The starting design was a 77-residue minibinder directed at the N,N'-diacetylchitobiose-specific phosphotransferase enzyme IIA component from Bacillota. All structures and binding effects described here were computed, not measured.

Target sequence: MDSQVINVAMEIILHAGEARNLATKAMSAELRGEREESNKLLSSAKESIKKAHLCQTKVIQEEARGHKIEIGLLFIHAQDTLMTIATEVNVIEQMINMNQHLEDKINKLICK

Starting binder sequence: SKKATPLEIAIAVIAAMVLDGVSRAEVVREGSKRIREVGREEGLSEADLADGWRIIRMIKNGKSNAELVAAARKIIQ

Structure prediction before any mutation:
């Protein structure tokens, strides 16, 4: 297995894990009523997902340029980890958006 | 590009187990077993295995996921 692929796989897993941690913290902040902090943490989580996808792109670009790259189970694991965590972050984002929408409706009713 | 040695592959897998949330005690146990296996299979001296044992010590000492990846990448590059 190529050292480059191993290093990319570790980067993908690291960035994905950071994204999950940030998204979890964003949800906790949302539940405490800290909307600005929640939105900031969620944005940071999405940026970590982008970093993980960019690492993946490096490998794809080397193959597209005709360089034969040996991938292995660690890289496949990294891809599965990224896709799973990206889905988790998206679900958390939807939950935060729903909570903010409901909170806004309640606030309008109270402030009449 | 450079092919990773069996020890470098073992180091990457050990780091990945931590990143995946496998307990550090389990990673130390299985990782140490794997480092010894690689040493036997490849005829490596203790000096040759030092990088592997350094990663194990970092895991035992509670180094962060980012610190582990940085160390592993430096070894593997």
């Amino acid at each position: 297995m190529d050292s480059q692929v191993i290093n990319v796989a570790m980067e993908i897993i690291l960035h994905a894990g950071e994204a999950r941690n940030l998204a979890t913290k964003a949800m906790s902040a949302e539940l405490r009523g800290e909307r600005e902090e929640s939105n900031k943490l969620l944005s940071s989580a999405k940026e970590s997902i982008k970093k993980a996808h960019l690492c993946q792109t490096k490998v794809i670009q080397e193959e597209a340029r005709g360089h034969k790259i040996e991938i292995g189970l660690l890289f496949i694991h990294a891809q599965d980890t990224l896709m799973t965590i990206a889905t988790e972050v998206n679900v958390i984002e939807q939950m935060i958006n729903m909570n903010q929408h409901l909170e806004d409706k309640i606030n309008k009713l109270i402030c009449k | 590009s450079k092919k990773a040695t069996p020890l470098e592959i073992a180091i990457a897998v050990i780091a990945a187990m931590v990143l995946d949330g496998v307990s550090r005690a389990e990673v130390v146990r299985e990782g140490s077993k794997r480092i010894r296996e690689v040493g036997r299979e490849e005829g490596l001296s203790e000096a040759d295995l030092a990088d592997g044992w350094r990663i194990i010590r970092m895991i035992k000492n509670g180094k962060s996921n980012a610190e582990l990846v940085a160390a592993a990448r430096k070894i593997i590059q």

The binder met the target with two helices and its N-terminal loop. On helix 1, L19 lay against target I13 and L14, and D20 hydrogen-bonded to target H77. On helix 4, V69, A72, R73 and I76 lined the target's helix between S3 and L14. In the loop, K2 and A4 made main-chain hydrogen bonds with target S3 and M1, respectively, while K3 formed a salt bridge with target E70. This was the initial working design, and each mutant was built on and compared with the working design of the moment.

I76F, in helix 4, ranked lower. Isoleucine had rested against target S3 and N7, whereas the phenylalanine mutant could not be placed reliably. The ring may have been too bulky, but there were no dependable contacts to show it.

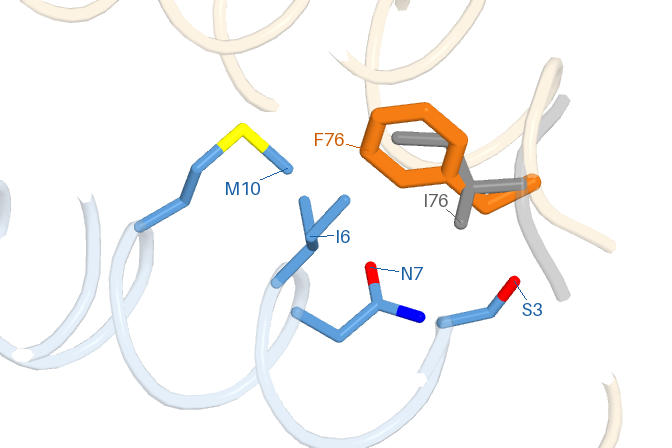
I76F near target S3, I6, N7 and M10, with the old side chain gray, the new one orange and target residues blue. The close-ups each come from a single predicted structure, whose polar contacts are dashed; some don't hold up in repeat predictions, and the text doesn't count them.

D20E left predicted affinity about the same. The longer acid still touched target H77, but its hydrogen bond moved from that residue to target T81, apparently an even trade. The binder kept D20.

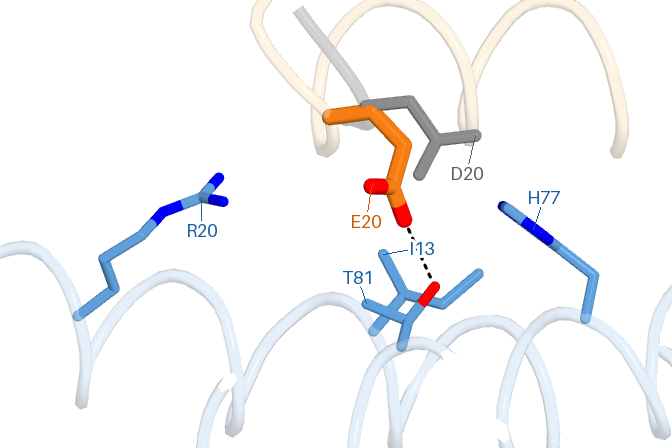
D20E with target I13, R20, H77 and T81.

K3H also ranked level and was set aside. A hydrogen bond replaced the salt bridge to target E70, suggesting that this loop position did not need a full positive charge.

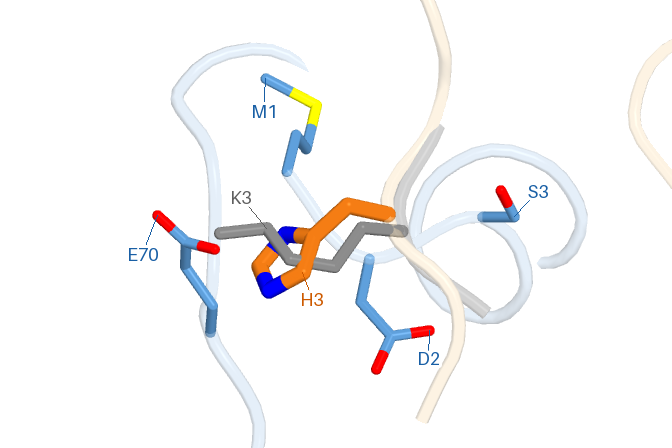
K3H with target M1, D2, S3 and E70.

R73Y made no appreciable difference to the ranking. Tyrosine lay against target N7 and E11 as arginine had, but could not form the salt bridge to E11. That charge pair seemed to add little, as is common where water competes for the charges.

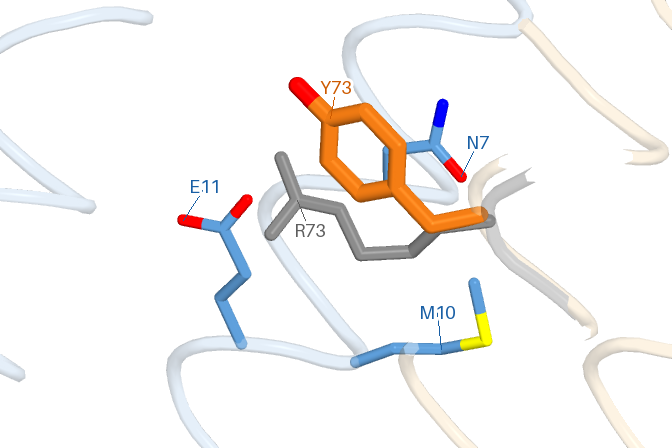
R73Y beside target N7, M10 and E11.

With A4L, predicted affinity decreased. Alanine's backbone had hydrogen-bonded to target M1 and S3, and the mutant gave no trustworthy bound arrangement. So close an approach may have left little room for leucine.

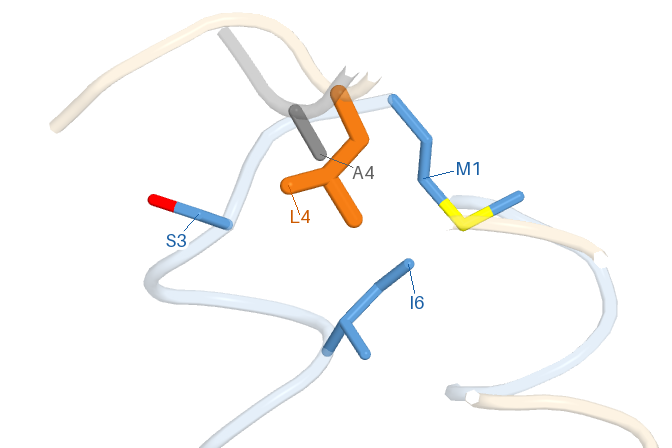
A4L beside target M1, S3 and I6.

R73S ranked higher and became the working design. Serine gave up arginine's packing and its salt bridge to target E11, and hydrogen-bonded to target N7 instead. Since tyrosine had removed the charge without benefit, the gain plausibly came from the smaller side chain or its new bond.

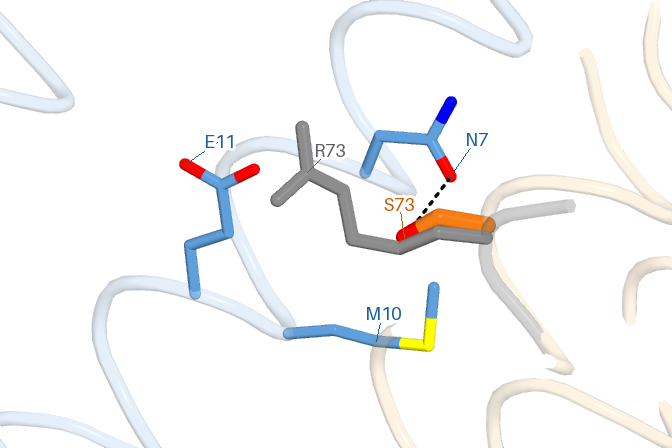
R73S beside target N7, M10 and E11.

I9E, in helix 1, increased predicted affinity and was carried forward. Isoleucine had only grazed target I6, while glutamate reached the backbone of target M1 with a hydrogen bond. Securing the end of the target chain appeared to outweigh the loss of a hydrogen bond between binder K2 and target S3.

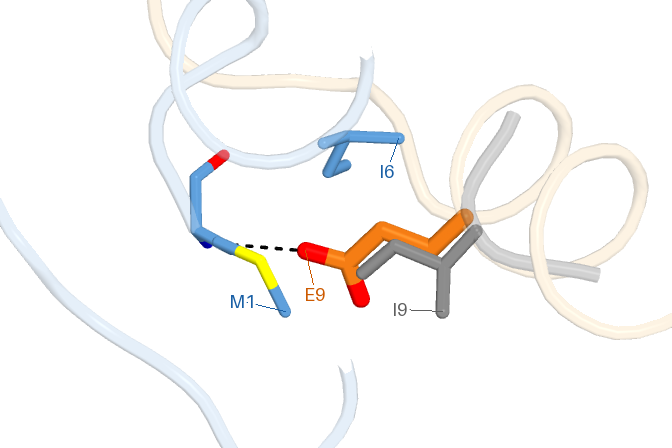
I9E with target M1 and I6.

I76K ranked lower. In the working design, I76 now packed against target S3 and I6 and made a backbone hydrogen bond to S3. Lysine held no stable contact with the target, suggesting that a flexible, charged chain was a poor replacement for a compact hydrophobic one.

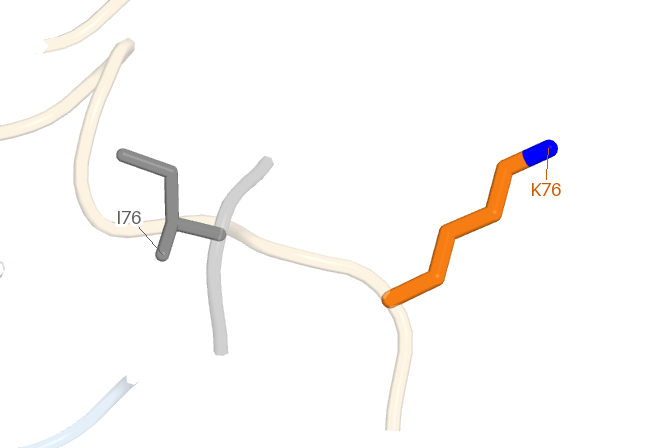
I76K, with the previous binder overlaid on the new pose and no target residue near enough to draw.

Predicted affinity increased with A16V, which joined R73S and I9E in the working design. From helix 1, alanine had scarcely reached target I13 and L74, and valine packed against both. Its two extra methyl groups probably filled a hydrophobic gap. The gain came even though binder K3 lost a salt bridge to target D2 and binder D20 lost its packing against target H77.

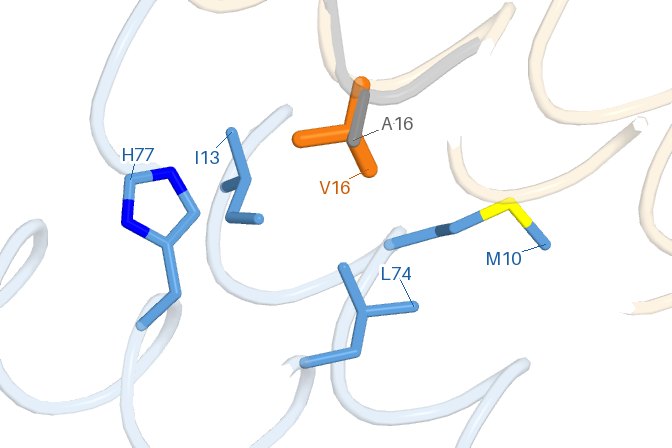
A16V among target M10, I13, L74 and H77.

K2Y ranked about the same and was not kept. The backbone hydrogen bonds to target S3 survived, while packing replaced the side-chain bond. Elsewhere, binder S1 gained contact with target Q4, and binder I76 lost its hydrogen bond to target S3.

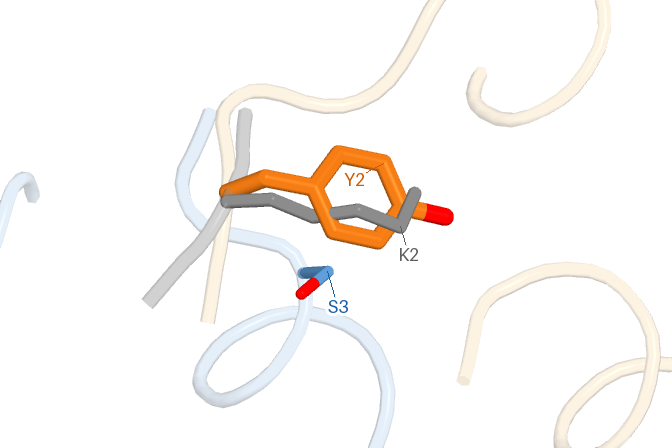
K2Y beside target S3.

V69L, in helix 4, decreased predicted affinity. Leucine touched the same target residues as valine, M10 and L14, and binder I76 gained contact with M10. However, binder L19 lost its hold on target L14, so the larger side chain may have disturbed how the two helices shared that residue.

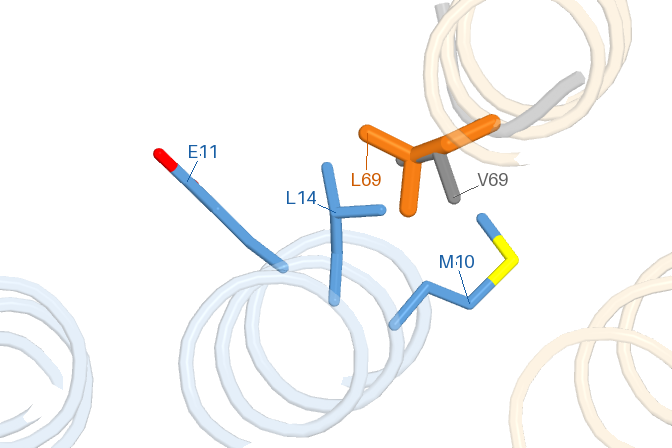
V69L with target M10, E11 and L14.

K2H left the ranking essentially unchanged, and lysine stayed. Histidine preserved the hydrogen bonds to target S3 and added packing there. Binder S1 gained a hydrogen bond to target D2, while binder K3 lost its salt bridge to target E70 and binder I76 its hydrogen bond to target S3.

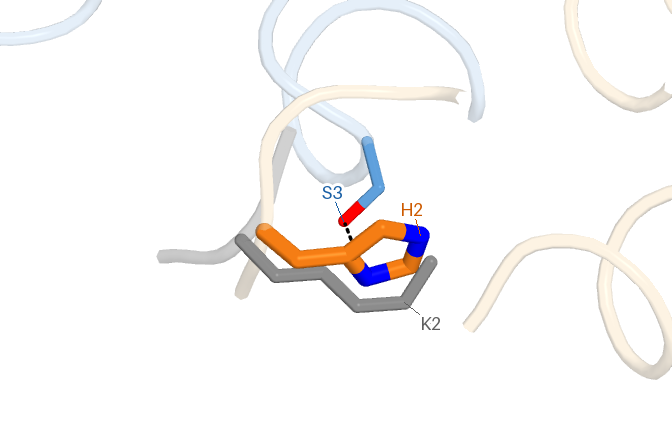
K2H beside target S3.

V16F ranked far lower. Phenylalanine retained valine's contacts with target I13 and L74 and also reached A9, M10 and H77, but binder L19 again came away from target L14. Touching more residues need not mean fitting better. Together with alanine and valine, this result suggested a space of limited size, which the ring overfilled.

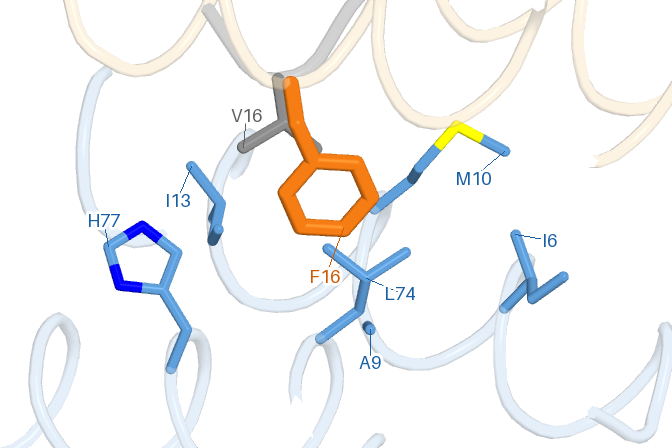
V16F among target I6, A9, M10, I13, L74 and H77.

With K2L, predicted affinity held steady, and the working design stood. Leucine kept only the main-chain pairing with target S3, while binder D20 regained packing against target H77. Every residue tried at position 2 shared that pairing, which implied that the backbone mattered more than the side chain.

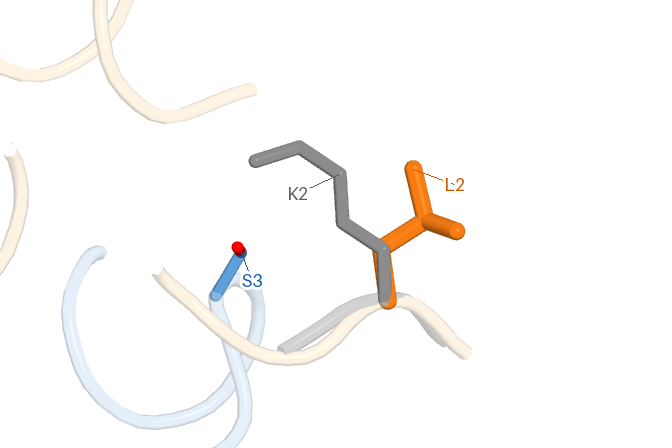
K2L beside target S3.

K3P ranked on a par with the working design and was not adopted. Proline gave up the salt bridge to target E70 and only brushed target M1 and S3, while binder S1 gained a hydrogen bond to target D2. As with histidine, the charge pair looked dispensable.

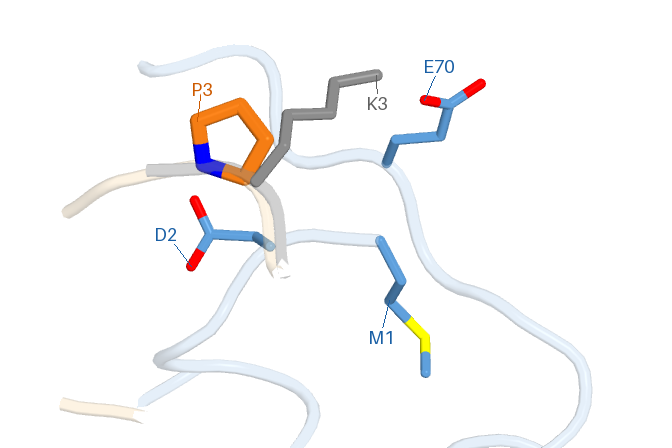
K3P with target M1, D2 and E70.

A4L, made this time on the triply substituted design, sharply decreased predicted affinity. Leucine kept alanine's main-chain bond to target M1 and added packing against target S3 and I6. Yet binder E9 and I76 lost their hydrogen bonds to target M1 and S3, respectively, and binder L19 parted from target L14. New contacts from binder S1 to target D2 and binder D20 to target H77 evidently did not compensate. Bulk here probably shifted the wider interface, consistent with the earlier A4L result.

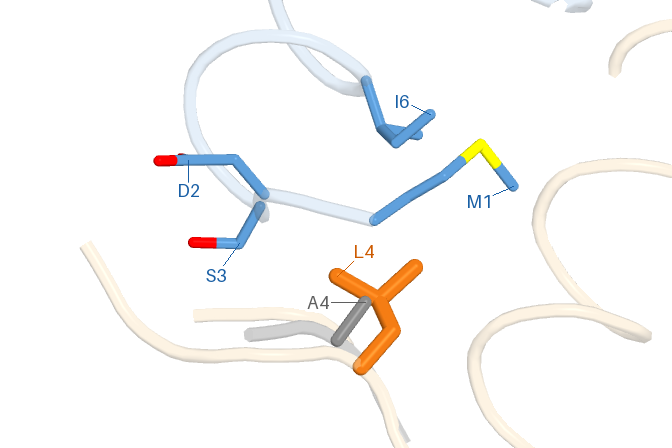
A4L with target M1, D2, S3 and I6.

The best design overall was I9E+A16V+R73S, which ranked far higher than the start and had a confidently predicted interface.

Final binder sequence: SKKATPLEEAIAVIAVMVLDGVSRAEVVREGSKRIREVGREEGLSEADLADGWRIIRMIKNGKSNAELVAAASKIIQ

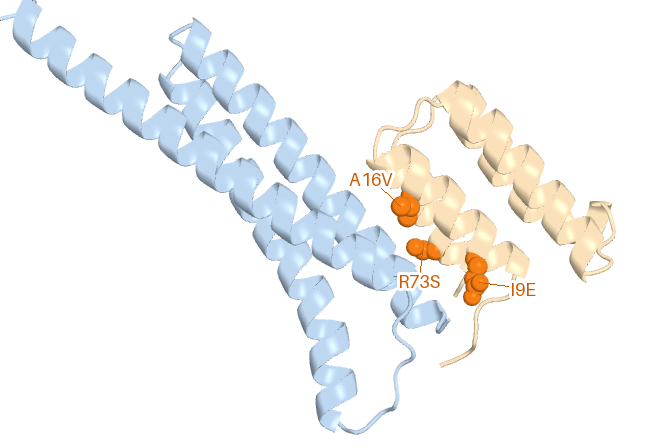
The final complex, with the target pale blue, the binder pale orange and the side chains of I9E+A16V+R73S as orange spheres.

Against this target, the predictions favored a closely fitted hydrophobic center: binder V16 against target I13 and L74, L19 against I13 and L14, V69 against M10 and L14, A72 against M10, and I76 against S3 and I6. Medium-sized, branched side chains did best at binder positions 16, 69 and 76, while positions 19 and 72 were never varied.

Around that center, they favored main-chain hydrogen bonds from binder positions 2 and 4, a small residue at 4, and a glutamate at 9 able to reach the backbone of target M1. Either acid served at position 20. Serine was preferred at 73, although its bond to target N7 was absent from the final interface, so its small size may have been the main advantage. The side chains at positions 2 and 3 tolerated every substitution tried.

The substitutions to avoid were phenylalanine or lysine at 76, leucine at 4 or 69, and phenylalanine at 16. Added bulk that cost binder L19 its contact with target L14 was a recurring sign of lower predicted affinity.